Student: Which surface of the target, a Bacteroidota acylphosphatase, does this nanobody cover?

The target sequence is MPTIHLLIKGIVQGVYYRASAKEQADRLHLTGWVRNTPEGYVEITATGEAAALDKFIAWCRQGPSRAIVSEVESRPLPETRFEDFAIRRG

The starting nanobody is ELQLVESGGGLVQAGGSLTVSCAASGFTFSDYPQHWSRQAPGKERELVATIGRGGTTSYADTVKGRFTISRDNAKNTLYLQMNSLKPEDTAMYYCARPDDDDEDYLYWGQGTQVTVSG

The predicted pose of the binder on its target:
């Protein structure tokens, strides 16, 4: 199963982005993690079926209602397996 | 103890300019992104600007091109320069820092009132 890295830029911290991303990832059967960065971004690693990852990226470009997403950077990573989708601190 | 103290608010004519400041203490200011938010009478609090550790900025569409967020890490101070002010910019302005533990929570200052009269 493919693994991707996402970097979410904009006004995206303090708007429930990490919890909303976990909800979406769990619904889509993705594993990985999400965190806030000191640069003010949200960073994600996600593993799952390619079609589910595409839906997840599309959601990430929108985010929760109070977020203002200005850019989503996506790149592939070497395949990595995770037990769940977790919120991380740093 | 973590503290954020806003200052510099006041009454200004429409079309005018004002800079508000936020003095930070009790944490390593340079390690955190910083936000400005505002709450107008009868409205929900909204985030209007953010600046990251590396100086990258983002703005709400309602203020883009008129407001400038900046930081001085040597002085532990956050700034918001507001130009071309409109009556709808009237609000209590708060600086804020993300909480490490609660993803919905920002640490807030007490606010500084900005009133724009036509």
């Amino acid at each position: 199963m493919p693994t991707i890295h996402l970097l979410i830029k904009g006004i995206v911290q303090g708007v429930y982005y990490r919890a909303s991303a976990k909800e979406q990832a769990d619904r889509l059967h993705l594993t990985g993690w999400v965190r806030n960065t000191p640069e003010g971004y949200v960073e994600i690693t996600a593993t799952g079926e390619a079609a589910a990852l595409d839906k997840f990226i599309a959601w990430c470009r929108q985010g929760p209602s109070r977020a203002i997403v200005s850019e989503v950077e996506s790149r592939p990573l070497p395949e990595t397996r995770f037990e769940d989708f977790a919120i991380r601190r740093g | 103890e973590l503290q954020l103290v806003e200052s510099g608010g006041g009454l200004v004519q429409a079309g005018g300019s004002l800079t508000v400041s936020c003095a930070a203490s009790g944490f390593t200011f340079s390690d955190y992104p910083q936000h400005w938010s505002r709450q107008a009478p009868g409205k929900e609090r909204e985030l209007v600007a953010t600046i990251g550790r590396g100086g990258t900025t983002s703005y709400a569409d309602t203020v883009k091109g008129r407001f400038t967020i900046s930081r001085d890490n040597a002085k532990n101070t956050l700034y918001l320069q507001m130009n071309s002010l409109k009556p709808e910019d009237t609000a209590m302005y708060y600086c804020a820092r993300p909480d490490d533990d609660d993803e919905d929570y920002l640490y807030w200052g007490q606010g500084t009132q900005v009133t724009v009269s036509g």

Tutor: It covers the target's strand and loop from Gly10 to Tyr16, the turn from Pro38 to Tyr41, and flanking arginines. Numbering is sequential along each chain, not an antibody scheme. Structures and effects on binding alike are computed from a structure prediction model's assessment of the interface, not measured.

Student: What does the binder replacement Pro33→Val do in CDR1?

Tutor: Predicted affinity rises, and Val33 is kept. Like proline, valine rests against target Pro38 and Gly40. Elsewhere, binder Ser58 gains a hydrogen bond to the target's Gly10 backbone, while binder Arg53 loses its salt bridge to target Glu39. Valine may preserve the nonpolar fit while freeing the backbone.

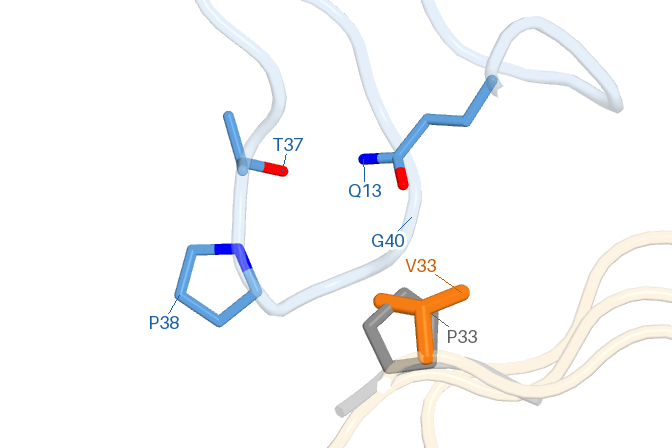
Pro33→Val is shown with the old side chain gray, the new one orange, and target Gln13, Thr37, Pro38 and Gly40 blue. Only one of the repeated predictions is pictured each time, with dashes for its possible hydrogen bonds; the description keeps to bonds found in a majority of the models.

Student: And Ser58→Pro, in CDR2?

Tutor: Predicted affinity falls against the best design so far. Proline touches target Gly10 and Ile11 but has no hydroxyl to bond with the Gly10 backbone, which may contribute. Serine stays.

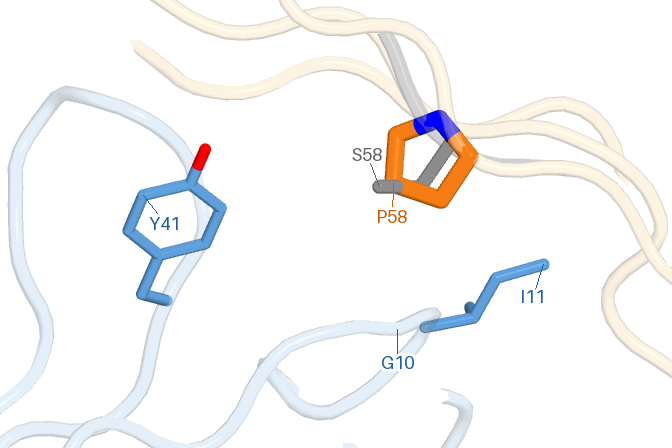
Ser58→Pro appears with target Gly10, Ile11 and Tyr41.

Student: What about Tyr59→Val in CDR2 with Leu106→Gln in CDR3?

Tutor: Predicted affinity holds about level, and neither is kept. Either residue at 59 only grazes target Ile11. Polar Gln106 gives up leucine's contact with target Gly14, perhaps offset by new contacts such as binder Pro98 against target Gln13.

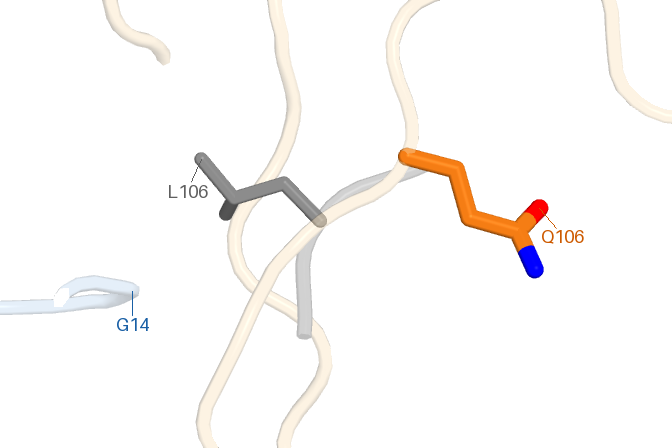
Leu106→Gln appears with target Gly14.

Student: How does Ser58→Ile fare?

Tutor: Predicted affinity falls sharply. Isoleucine lies against target Gly10 and Tyr41, but the hydrogen bond disappears. A larger, greasy group seems a poor match for this exposed backbone.

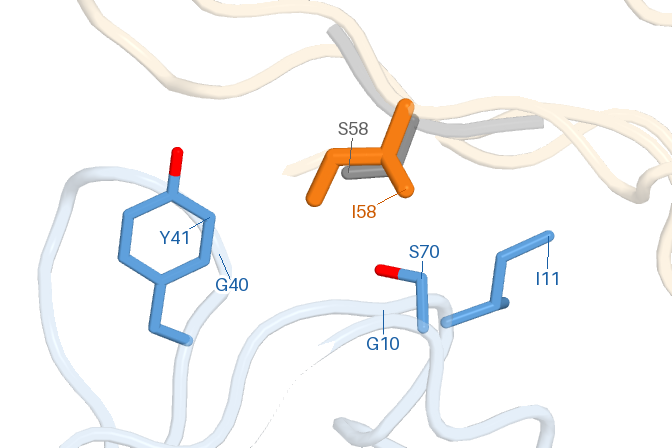
Ser58→Ile is drawn with target Gly10, Ile11 and Tyr41.

Student: And Gly52→Gln, in CDR2?

Tutor: It brings a large fall in predicted affinity. Glycine just brushes target Pro38, Glu39 and Gly40, and a side chain may crowd that turn. With no reliable pose for the variant, that remains an inference.

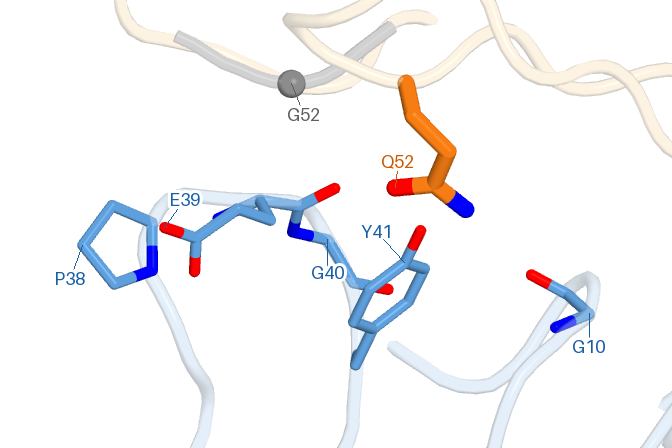
Gly52→Gln is shown with target Pro38, Glu39 and Gly40.

Student: What comes of Thr50→Leu, also in CDR2?

Tutor: Predicted affinity hardly moves, so threonine stays. Leucine settles against target Ile11 and Gly40, which threonine only skims, but binder Val33 loses touch with target Pro38. The gains and losses may cancel.

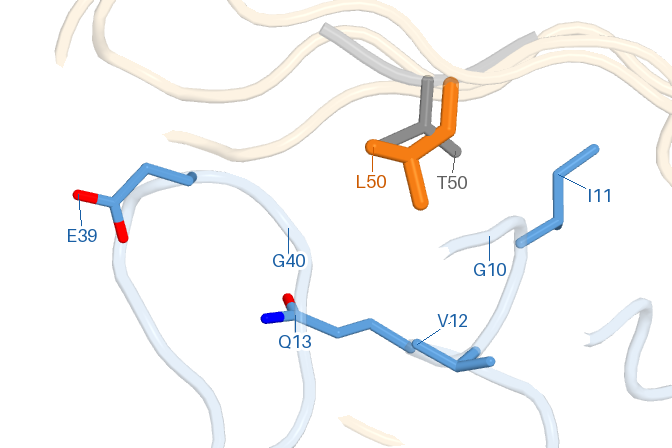
Thr50→Leu appears with target Ile11, Gln13 and Gly40.

Student: What about Gly52→Ser?

Tutor: Predicted affinity falls steeply, and the binder cannot be placed with confidence. Since even a small side chain fares badly, glycine probably provides either clearance at the target's turn or a backbone shape that other residues resist.

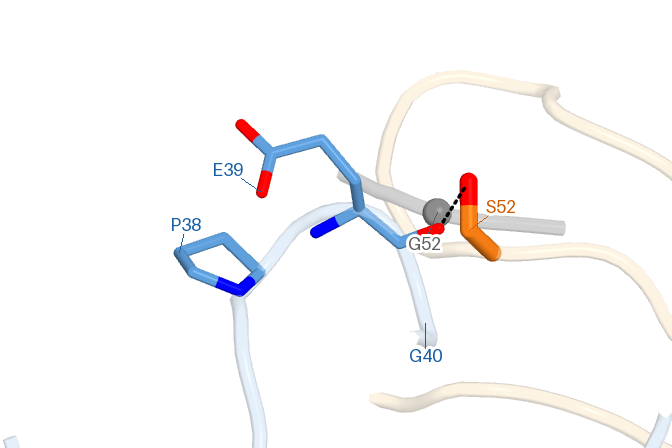
Gly52→Ser is drawn with target Pro38, Glu39 and Gly40.

Student: And Ser58→Trp?

Tutor: There is a large fall in predicted affinity, with no dependable pose. Tryptophan's double ring may be too big for the spot where serine meets target Gly10.

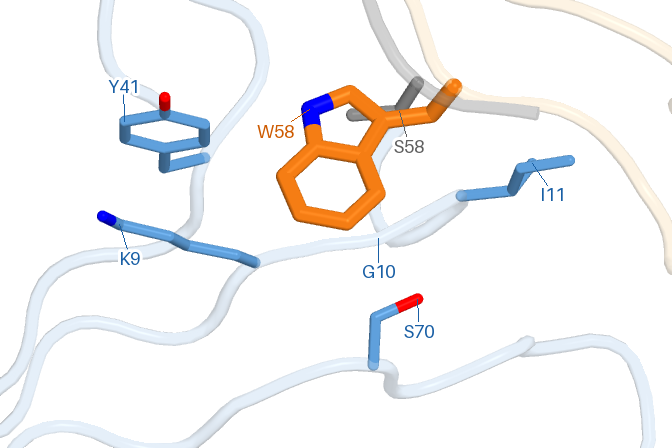
Ser58→Trp appears with target Lys9, Gly10 and Tyr41.

Student: What happens in the round pairing Ser58→Val with Glu103→Asp in CDR3?

Tutor: Predicted affinity is about unchanged, and neither carries forward. Valine loses the hydrogen bond to target Gly10 but adds contact with Ile11. The shorter Asp103 keeps the salt bridge to target Arg18, adds one to Arg89, and bonds to the target backbone at Val15, Tyr16 and Ala19. These gains might mask a cost at 58, but neither replacement is tested alone.

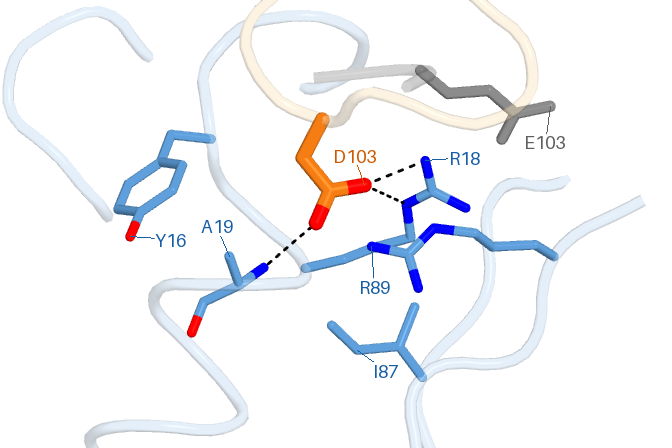
Glu103→Asp appears with target Tyr16, Arg18, Ala19 and Arg89, the old binder laid onto the new pose.

Student: How about Val33→His?

Tutor: Predicted affinity falls a long way, and the pose becomes uncertain. The larger, more polar ring probably fits poorly where valine meets target Pro38 and Gly40.

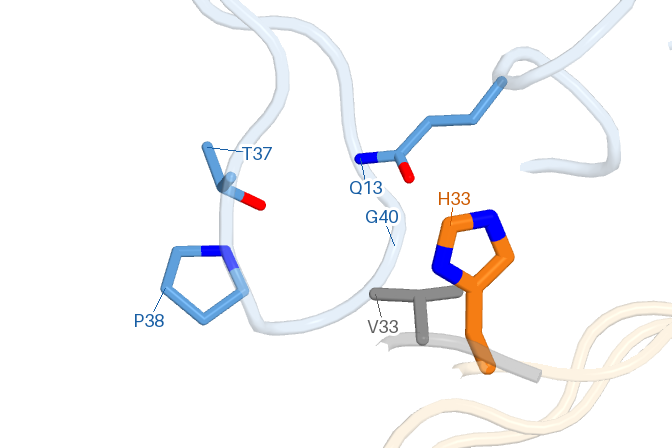
Val33→His is shown with target Gln13, Pro38 and Gly40.

Student: And Ser58→Leu with Tyr105→Asn in CDR3?

Tutor: Together they make predicted affinity fall sharply. Asn105 forms a hydrogen bond to target Tyr16, which tyrosine scarcely reaches, while Leu58 trades its bond to target Gly10 for contact with Ile11. Earlier rounds cast suspicion on leucine, though this pair cannot settle it.

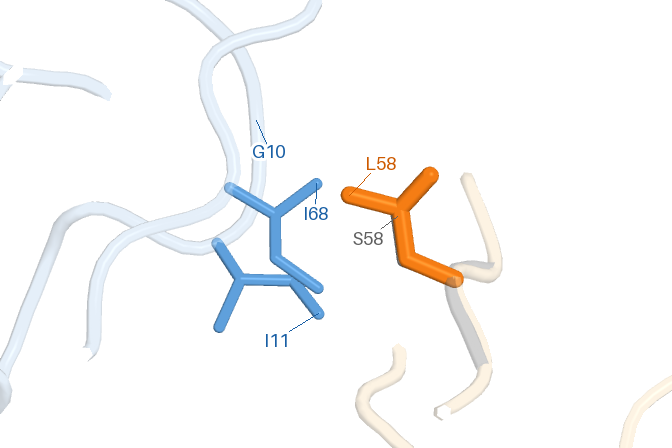
Ser58→Leu appears with target Gly10, Ile11 and Ile68, the old binder laid onto the new pose.

Student: What do Thr50→Tyr and Arg53→Tyr do in CDR2?

Tutor: Predicted affinity falls heavily, and no trustworthy pose emerges. Thr50 sits near target Ile11 and Gly40, and Arg53 holds target Pro38. Either ring could disturb that fit.

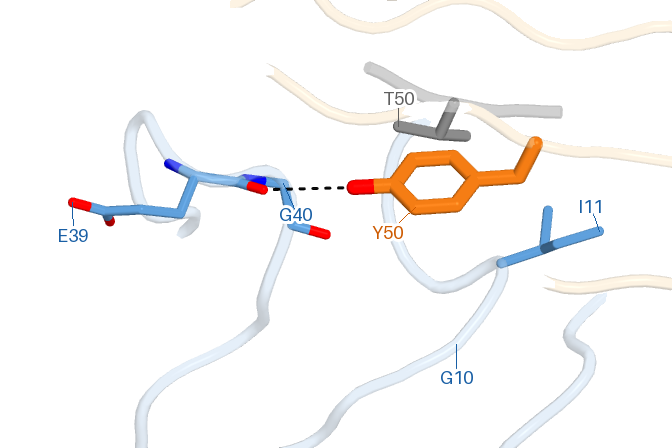
Thr50→Tyr is drawn with target Gly10, Ile11 and Gly40.

Student: And Tyr105→Asn with Leu106→Phe?

Tutor: Predicted affinity rises, and both join Val33 in the best design so far. Phe106 covers target Gly14 as leucine does, and Asn105 only brushes target Tyr16. Nearby, binder Asp104 gains hydrogen bonds to the target backbone at Gly14 and Val15. The pair may seat CDR3 better, but neither earns the credit alone.

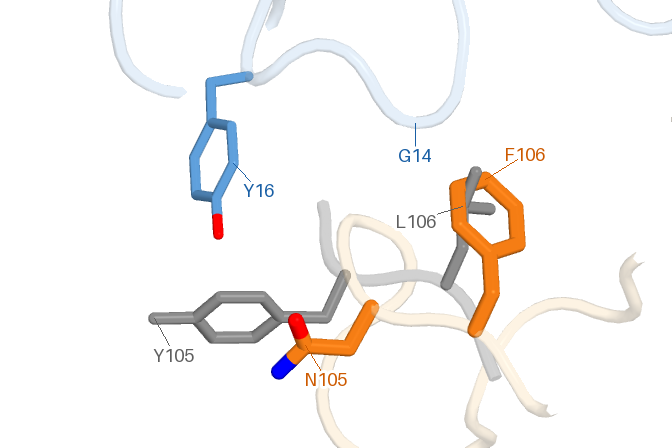
Leu106→Phe and Tyr105→Asn appear with target Gly14 and Tyr16.

Student: What about Arg53→Ile?

Tutor: Predicted affinity falls steeply. Isoleucine retains both the backbone hydrogen bond and the packing with target Pro38, so the local contacts do not explain it. Losses elsewhere may contribute: binder Thr56 no longer rests on target Glu39, nor binder Asp104 on target Gly14.

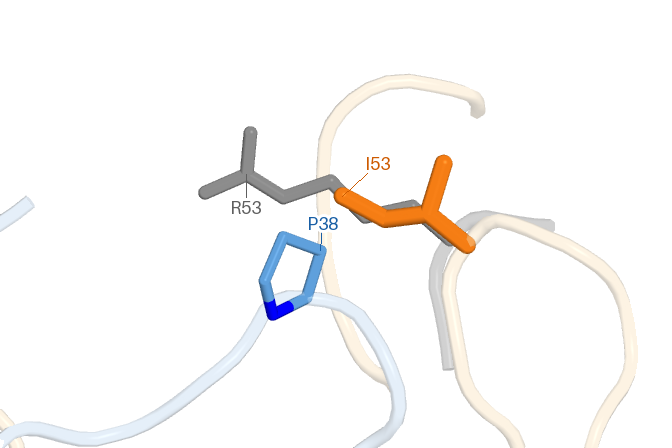
Arg53→Ile is shown with target Pro38.

Student: How does Thr50→Lys fare?

Tutor: The fall in predicted affinity is large, and the binder's placement is unclear. A long, charged chain probably suits the space beside target Ile11 and Gly40 less than threonine or leucine does.

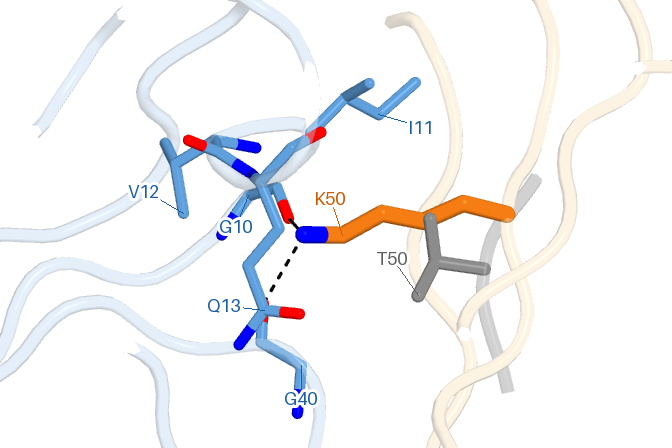
Thr50→Lys appears with target Ile11, Gln13 and Gly40.

Student: And Gln34→Met, in CDR1?

Tutor: Predicted affinity rises, so Met34 is kept. Neither residue makes steady contact with the target, leaving the gain unexplained by contacts. Methionine might support the loop from within the nanobody.

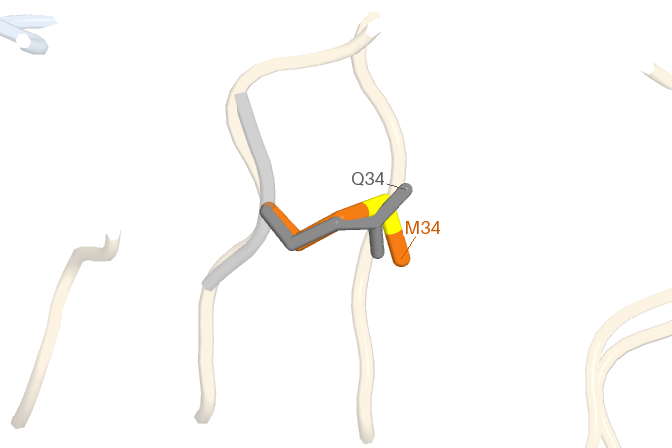
Gln34→Met is shown with no target residue close enough to draw.

Student: What does Asp104→Met do in CDR3?

Tutor: Predicted affinity falls sharply. Aspartate bonds to the target backbone at Gly14, Val15 and Tyr16 and forms a salt bridge with target Arg18. Methionine keeps only the packing against Tyr16, so losing that polar network is the likely cause.

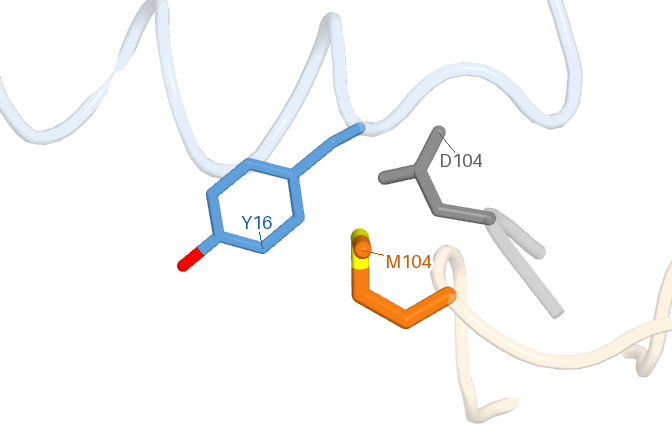
Asp104→Met appears with target Tyr16, the old binder laid onto the new pose.

Student: And His35→Ser in CDR1 with Ser58→Tyr in CDR2?

Tutor: Predicted affinity falls far below that of the best design so far, so neither is kept. His35 only grazes target Gln13 and Ser58 rests on target Gly10, while the variant has no reliable pose. Tyrosine may be too bulky at 58, as tryptophan seems to be, but the two replacements' effects cannot be separated.

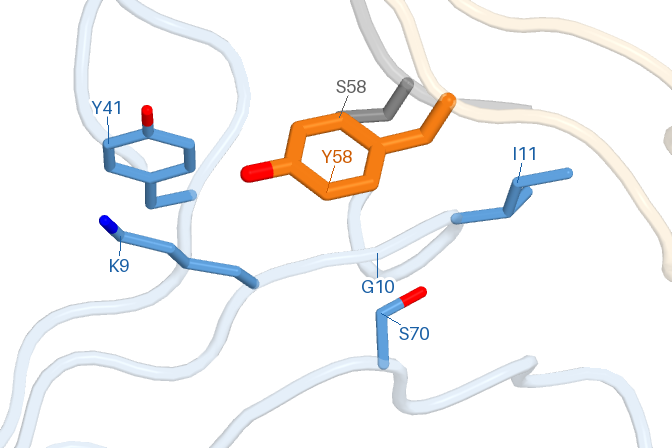
Ser58→Tyr is drawn with target Lys9, Gly10, Ile11 and Tyr41.

Student: Which design is best overall?

Tutor: The one carrying Pro33→Val, Gln34→Met, Tyr105→Asn and Leu106→Phe. Its predicted affinity is far above the start's, and its interface is modelled with confidence.

Its sequence is ELQLVESGGGLVQAGGSLTVSCAASGFTFSDYVMHWSRQAPGKERELVATIGRGGTTSYADTVKGRFTISRDNAKNTLYLQMNSLKPEDTAMYYCARPDDDDEDNFYWGQGTQVTVSG

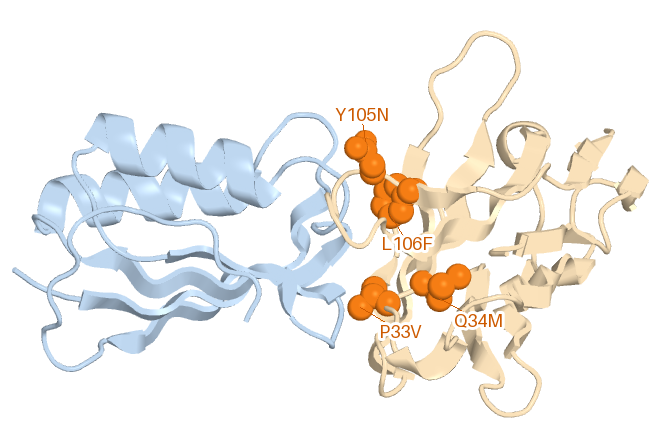
The final complex shows the target in pale blue and the binder in pale orange, with side chains that differ from the start as orange spheres.

Student: So what does this target want from a binder?

Tutor: The predictions favor an acidic CDR3, with Asp104 gripping the target backbone from Gly14 to Tyr16 and joining binder Glu103 at target Arg18. They favor Asn105 and Phe106 as a pair, with the ring over target Gly14, and Met34 behind the interface. At the target's Pro38 turn, they prefer compact, nonpolar Val33, glycine at 52, and arginine over isoleucine at 53. Framework Glu44 and Leu47 meet target Arg66 and Ile11 respectively, though neither is varied.

Along the target's Gly10 and Ile11, the predictions favor small, polar Ser58 and a modest, uncharged residue at 50. Serine's size may matter as much as its hydrogen bond, which the final model lacks. They argue against large side chains or proline at 58, lysine at 50, histidine at 33, adding a side chain at 52, and giving up the carboxylate at 104.